Student: The target is a late embryogenesis abundant protein from Fibrobacterota.

Target sequence: MKTEIAAICDAATDQGGKLNMLGVFDYIEANLPVVIPRCSIVFRIRYARSEIGKHQLRVTLENPFDDKEIFPPIETSVVFAPFPPAMDSAAVNLILNLNRFRVEKSGKYLLHLRIDEIVVDVTLPLYVRDLLPHEPDPKIS

Starting minibinder: MEQTLEELEEELVELVEEGDDPETKERMREIAAKMKQVAEDNGQELVINFDPDGPIVVLIASKRQ

The two are predicted to dock like this:
């Protein structure tokens, strides 16, 4: 089992197994705190015929300052579907739409996808920069 | 079919922001059921994660190759 695509983007769709991605990015530059109305996390996973069936997914995003996850882990199962005998592998598209994603602090965030705990373990960095950095208890006028 | 997954997802997000009263929660369940049906019609699996401390997350996975 192997990751072909891993990205954070403005939007993504799956059209009959064709993956569309719009605005792939790895950093946010904003006045913090900011609420991102919507973005998408995308994985395309290549799997073998022996890997057809149910798999356990775990997706997390880690905070750079206290090693705490920004949101509770997303844990679910997904089914990797059968594919024609002529193929020796297939791919599944996994799209996670994050709505109302609140970012409070600048730094490097780490997005993790784990499948069956250790079979897939993918990390993506997300860099966040505050356009108006503040002292530890600032007043803004 | 009039509503896309994107339109349904937007409506769901607005409902979560309105509150936790029983009528709003029932409307949210209705929208989530519609989203799952649209995903099924598209050959997709859909999971919705609601957490008060995090973003509203909609996972879409291909069921077909």
């Amino acid at each position: 089992m192997k990751t072909e695509i891993a990205a954070i983007c403005d939007a993504a769709t799956d059209q009959g197994g064709k993956l569309n991605m719009l605005g792939v990015f790895d950093y946010i530059e904003a006045n913090l705190p900011v609420v991102i109305p919507r973005c998408s996390i995308v994985f395309r996973i290549r799997y073998a015929r022996s890997e057809i069936g149910k798999h356990q997914l775990r997706v997390t995003l880690e905070n750079p300052f206290d090693d705490k996850e920004i949101f509770p882990p997303i844990e679910t199962s997904v089914v990797f579907a059968p594919f024609p005998p002529a193929m020796d592998s297939a791919a599944v598209n996994l799209i996670l739409n994050l709505n109302r994603f609140r970012v409070e602090k600048s730094g490097k965030y780490l997005l993790h996808l784990r499948i069956d705990e250790i079979v897939v373990d993918v990390t993506l960095p997300l860099y966040v920069r505050d356009l108006l950095p503040h002292e530890p208890d600032p007043k803004i006028s | 079919m009039e509503q896309t997954l994107e339109e349904l997802e937007e409506e769901l997000v607005e409902l979560v922001e309105e509150g936790d009263d029983p009528e709003t929660k029932e409307r949210m369940r209705e929208i989530a059921a519609k989203m799952k049906q649209v995903a099924e019609d598209n050959g997709q699996e859909l999971v919705i994660n609601f957490d008060p401390d995090g973003p509203i997350v909609v996972l879409i996975a291909s069921k077909r190759q």

Every structure and effect on binding discussed here is predicted by computation, not measured.

What does E6Q+V13A+L59R do to the binder?

Tutor: It is predicted to impair binding. In helix 1, A13 largely gives up valine's contacts with target N99 and R100, while position 6 still only grazes target R38. In strand 2, R59 keeps target L96 and reaches T76 and the S77 backbone, but brings a charge beside a hydrophobic side chain. That charge or the lost helix packing could be the cost.

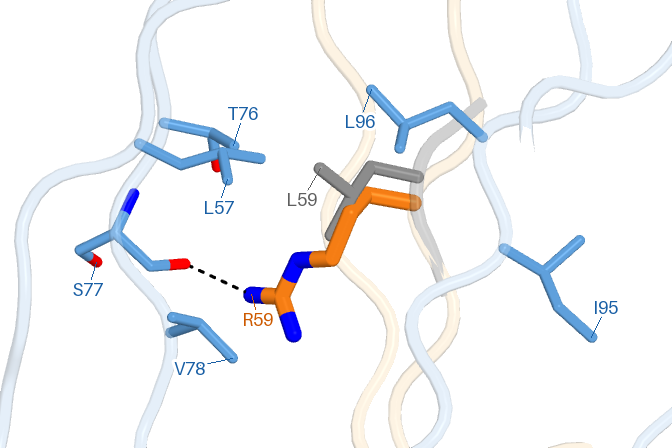
L59R is shown with the old side chain gray, the new one orange, and target residues including T76, S77 and L96 blue. Each close-up shows one of several predicted models, with close polar atoms joined by dashes; some don't hold up in repeat predictions, and the text doesn't count them.

Student: What about A61I on the starting design?

Tutor: Predicted affinity increases. Alanine in strand 2 hardly reaches the target, whereas isoleucine rests against its V78 and L94, probably filling spare hydrophobic space. Binder V47 and P55 also gain contacts, though Q44 loses its hydrogen bond to the backbone of target D14. This variant becomes the reference, on which further substitutions are made.

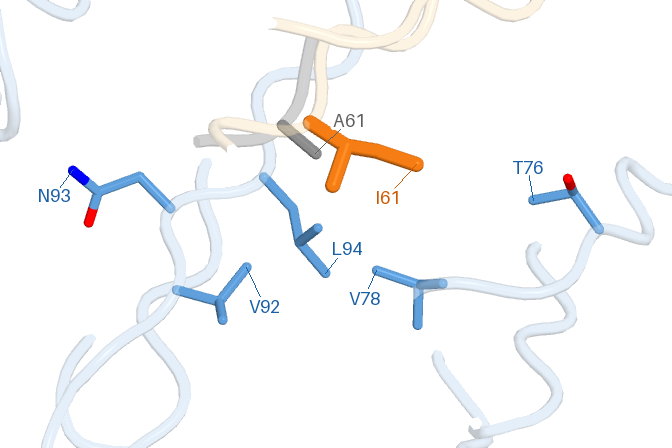
A61I is shown with target V78, N93 and L94.

Student: How does E9Y fare?

Tutor: It comes out far behind in the prediction. E9, in helix 1, forms a salt bridge with target R38 and hydrogen bonds with N97 and N99. Tyrosine lies against the same residues but keeps only the N99 bond. Binder E6 picks up a salt bridge to R38, yet that apparently cannot replace a carboxylate placed within this polar cluster.

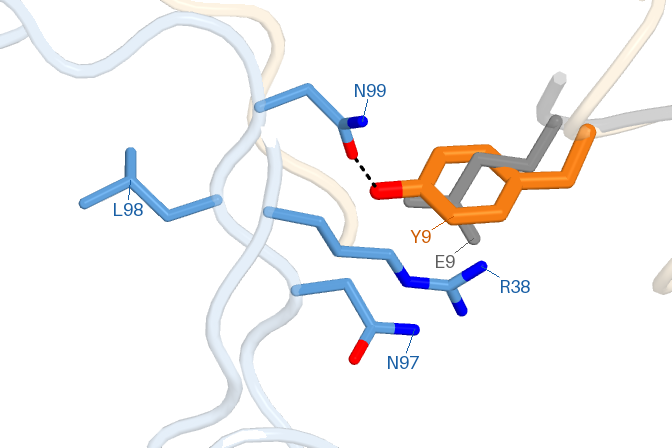
E9Y is shown with target R38, N97 and N99.

Student: And R27K+I31V+P55E+V57Q?

Tutor: That variant underperforms in silico. Positions 27 and 31, in helix 2, have no lasting contact with the target. E55 trades proline's packing against target I70 and F71 for a hydrogen bond to the R102 backbone. Q57 keeps target F71 and I74 but loses L96 and L98. Polar side chains seem ill suited to this hydrophobic patch, although no substitution is isolated.

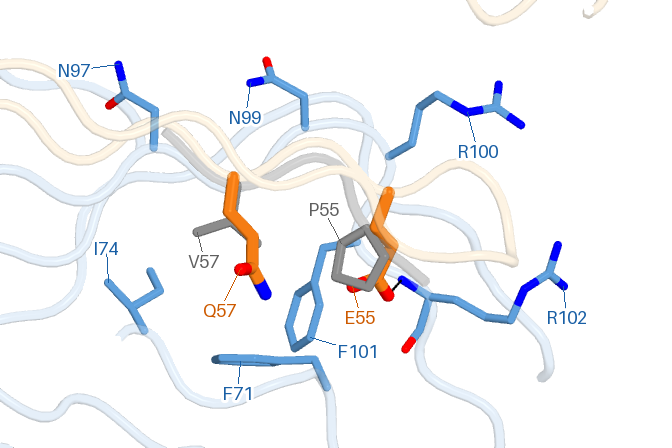
V57Q and P55E appear with target F71, I74 and R102.

Student: What happens with Q44K?

Tutor: Predicted affinity is essentially unchanged. The loop glutamine only brushes target D14, while lysine lies against it and hydrogen-bonds to its backbone. Meanwhile binder Q65 loses its bond to the backbone of target A91, which may offset the gain. The reference stays as it is.

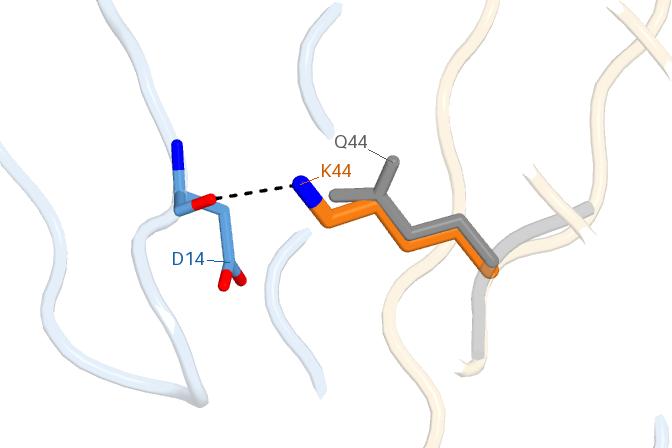
Q44K is shown beside target D14.

Student: Suppose it comes as part of V16A+Q44K+I56V+K63P?

Tutor: The predicted effect is positive, and all four carry into the reference. K44 again engages target D14, V56 preserves isoleucine's backbone bonds to target N99, and position 16 makes no stable target contact. P63 lightly meets target V79 and V92 as well as the A81 that lysine grazed, and binder S62 now settles against D14. Proline may stiffen the loop, but the credit belongs to the group.

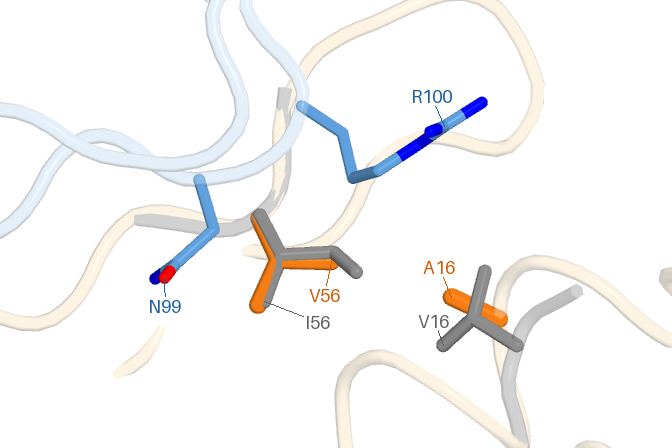
I56V and V16A are shown with target N99 and R100.

Student: What comes of E17A+P55M+V57P+R64P?

Tutor: Predicted affinity decreases. A17 loses the salt bridge to target R100, M55 exchanges target L98 for R100 and F101, and P64 removes a positive charge near target R44. P57 keeps target F71 but loses I74 and L96, and neighbouring V56 loses its backbone pairing with target N99. Proline lacks an amide hydrogen and fits strands poorly, so V57P is a plausible culprit.

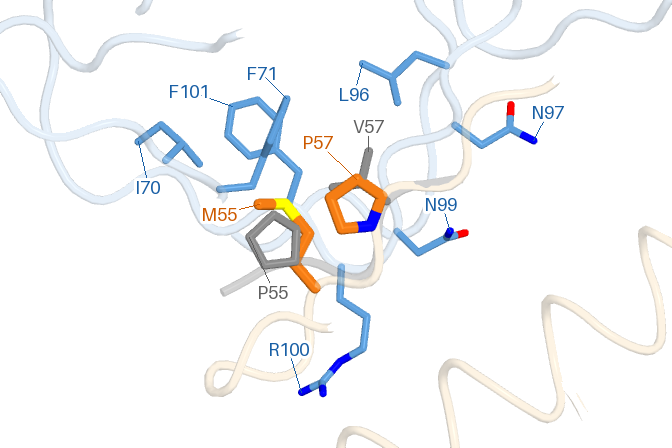
P55M and V57P appear with target F71, L96, N99 and F101.

Student: What does E17A do alone?

Tutor: It comes out about level in the prediction and is not kept. Alanine in helix 1 loses the salt bridge and most of the contact with target R100, so that pairing seems to contribute little. This suggests the previous setback comes from the other substitutions.

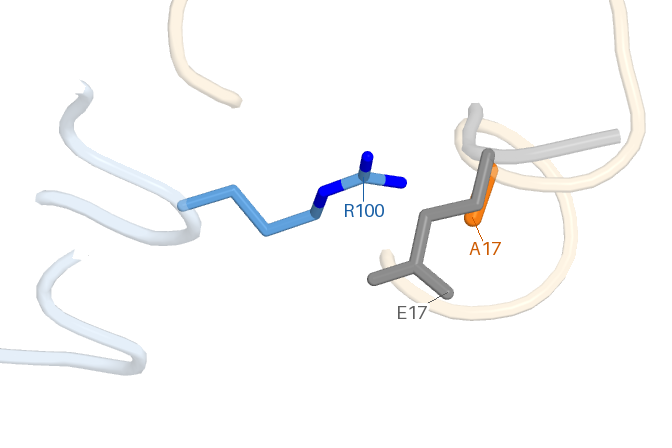
E17A is shown beside target R100.

Student: How about V56Y?

Tutor: It is predicted to impair binding severely. The backbone bonds to target N99 persist, and the ring adds packing against N99 and R100, so the contacts do not explain the result. The bulk may be hard to accommodate, but that is a guess.

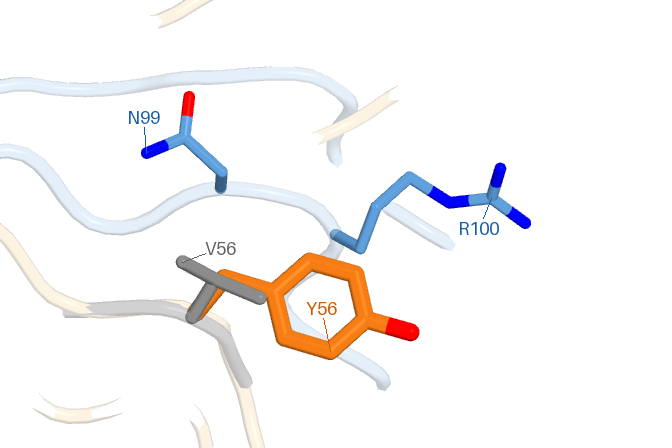
V56Y is shown with target N99 and R100.

Student: And V57T+I60L+S62R+R64K?

Tutor: The predicted effect is strongly negative. The variant cannot be placed reliably on the target, so its contacts are unknown. In the reference, V57 sits against target F71, I74 and L96, I60 and S62 pair with the backbone of target I95 and N93, and R64 touches target A90. Added polarity at 57 or bulk at 62 could disturb that strand.

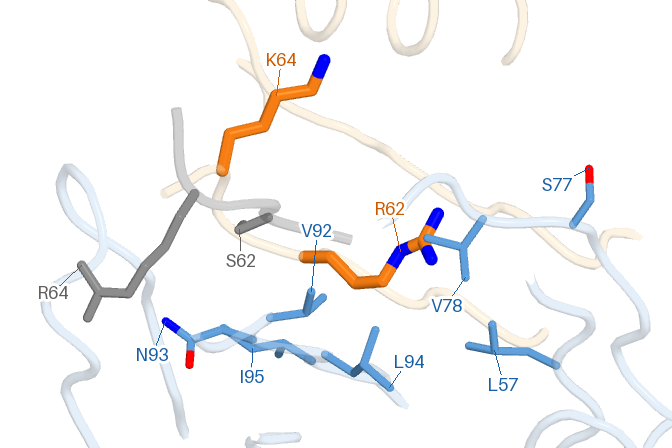
R64K and S62R are shown with the variant laid onto the earlier design's pose, near target V92, N93 and L94.

Student: What is the result of E9T+E45M+I60Y+S62Y?

Tutor: It underperforms by a wide margin in silico. T9 loses glutamate's bonds to target R38, N97 and N99. M45, in strand 1, gains target T76, and both tyrosines keep their backbone pairing. Y62 spreads over target D14, N93 and I95, while binder K44 loses its hold on D14. Losing E9 fits the E9Y result, though crowding near D14 may contribute too.

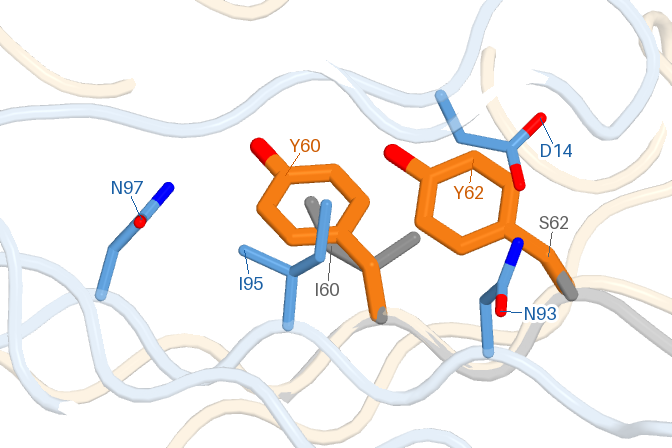
S62Y and I60Y appear with target D14, N93, I95 and N97.

Student: Where does E45L+P55F+S62G+R64F land?

Tutor: Behind the reference in the prediction, despite broader hydrophobic contact. L45 reaches target V78, F55 adds target N99, R100 and F101, and F64 moves from target A90 to V79, F80, A81 and V92. G62 keeps its pairing with target N93 but loses D14. Glycine's flexibility might weaken the strand, but the contacts alone do not settle the cause.

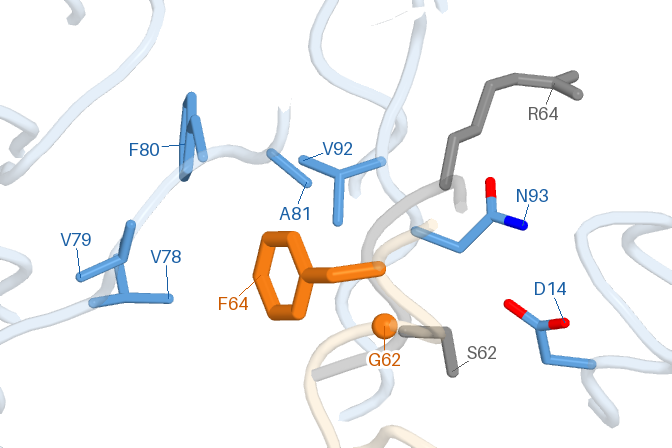
R64F and S62G are shown with target D14, V79, F80, A81 and V92.

Student: What does L59S do?

Tutor: Predicted affinity decreases sharply. Leucine in the middle of strand 2 lies against target L96, which serine scarcely reaches. Binder E9 also loses its hydrogen bond to target N97, and binder V47 its contact with target I74. A hydrophobic side chain here seems to support the surrounding interface, consistent with the setback for the variant containing L59R.

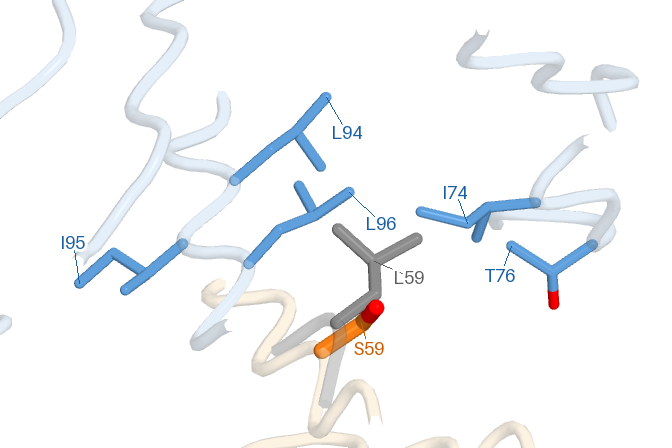
L59S is shown with target I74, I95 and L96.

Student: And L46V+V56I+I61A?

Tutor: This is predicted to impair binding. Position 46 has no persistent target contact, and I56 keeps the backbone bonds to target N99. A61 still meets target V78 but loses L94. Since A61I alone is favorable in the prediction, undoing it probably explains at least part of the drop.

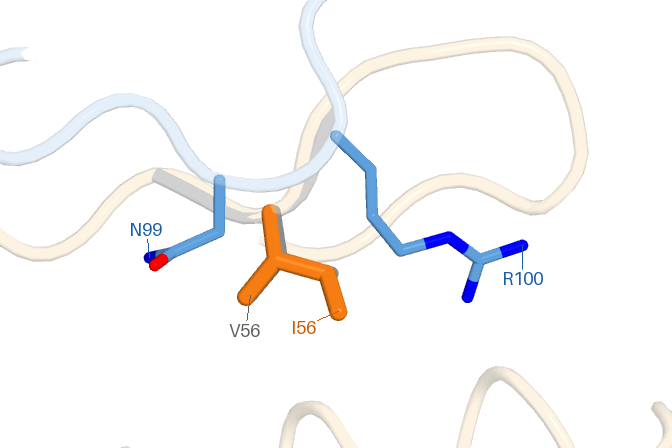
V56I is shown with target N99 and R100.

Student: How does E17Q+P55E+V58H compare?

Tutor: It falls far behind in the prediction. Q17 loses the salt bridge to target R100, which E17A suggests is dispensable. E55 leaves target I70, F71 and L98 for R100, F101 and the R102 backbone. H58 keeps its backbone pairing with target N97 and adds a hydrogen bond and packing there, while binder E9 loses its own packing against N97. Charge at 55 and crowding at 58 are both possible causes.

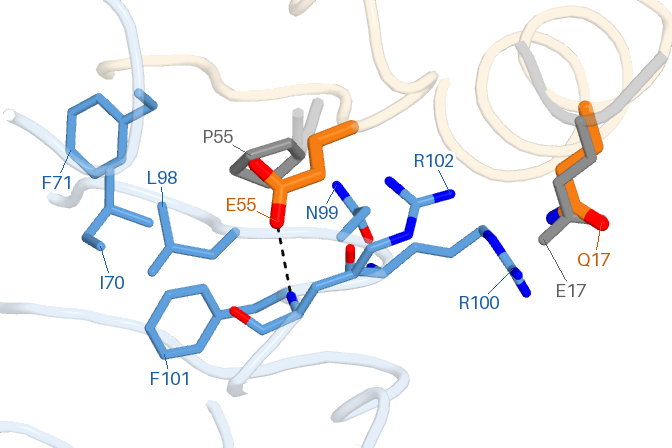
P55E and E17Q appear with target I70, F71, R100, F101 and R102.

Student: What about S62K by itself?

Tutor: The predicted effect is large and negative. Like serine, lysine pairs with the backbone of target N93 and touches D14. However, binder K44 loses its contacts with D14, and E17 its salt bridge to target R100. Lysine near an aspartate looks attractive, but a long side chain here may displace K44, as Y62 also seems to do.

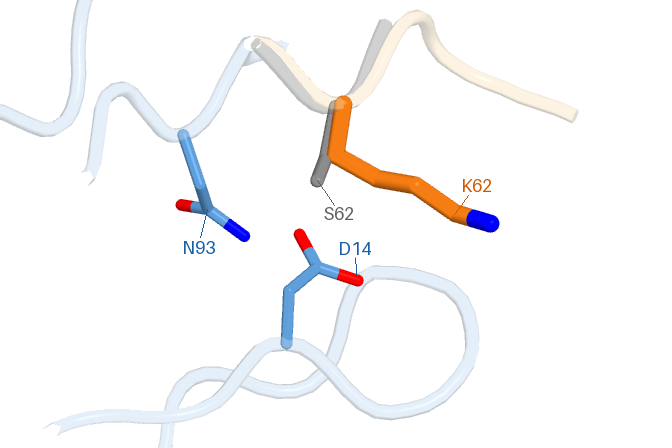
S62K is shown with target D14 and N93.

Student: What happens with E9R+K44R+V57S+L59V?

Tutor: Predicted affinity decreases steeply, and no dependable bound arrangement emerges. Judging from the reference, R9 would put a positive charge beside target R38, while S57 and V59 would offer less hydrophobic surface around target L96. K44R preserves the charge near target D14. Their separate effects cannot be told apart.

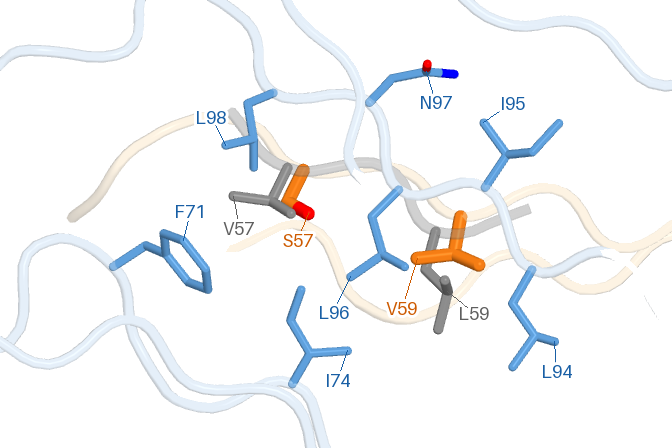
V57S and L59V are shown with target F71, I74, L96 and L98.

Student: And D51E+P55M+R64P?

Tutor: This variant outperforms the reference in silico and replaces it. In strand 1, the longer E51 keeps target P72 and adds F71. M55 keeps F71 and trades target I70 and L98 for R100 and F101, while the backbone of binder G54 gains a hydrogen bond to R100. P64 keeps target A90, adds target Y47 and removes a likely repulsion from target R44. Any of these may help. P55M and R64P also occur in the unfavorable variant containing V57P, which strengthens the suspicion against that proline.

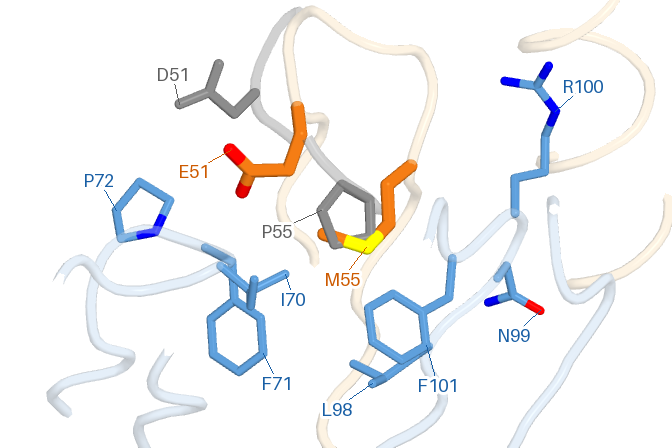
P55M and D51E appear with target F71, P72, R100 and F101.

Student: Which design is best overall?

Tutor: This last reference, which carries V16A+Q44K+D51E+P55M+I56V+A61I+K63P+R64P. It comes out far ahead of the start in the prediction, and its interface is modelled with confidence.

Final sequence: MEQTLEELEEELVELAEEGDDPETKERMREIAAKMKQVAEDNGKELVINFEPDGMVVVLIISPPQ

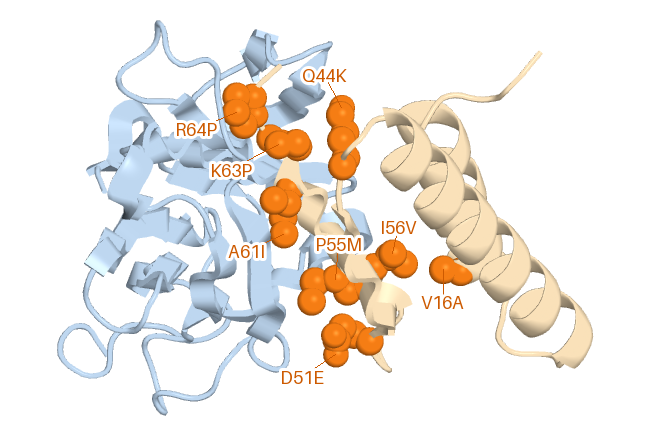
The whole final complex is shown with the target pale blue, the binder pale orange, and side chains that differ from the start as orange spheres.

Student: So what does this target want from a binder?

Tutor: The predictions favor a strand whose positions 56, 58, 60 and 62 pair with the backbone of target N99, N97, I95 and N93. Between them belong hydrophobic side chains: V57 against target F71, L96 and L98, L59 against L96, and I61 against V78 and L94. Single substitutions support leucine at 59 and isoleucine at 61, as well as glutamate at 9 for target R38, N97 and N99. Compact residues, valine and serine, suit 56 and 62.

Binder K44 near target D14, E51 and M55 near target F71, and prolines at 63 and 64 are favored only as parts of combinations, while the salt bridge from binder E17 appears optional.

The predictions argue against replacing E9, shrinking 59 or 61, or putting large side chains at 56 or 62. Less directly, they disfavor polar residues or proline at 57, glutamate at 55 and glycine at 62. Extra contacts alone are no guarantee: the favored designs keep the strand pairing, its hydrophobic face and the polar bonds of E9 together.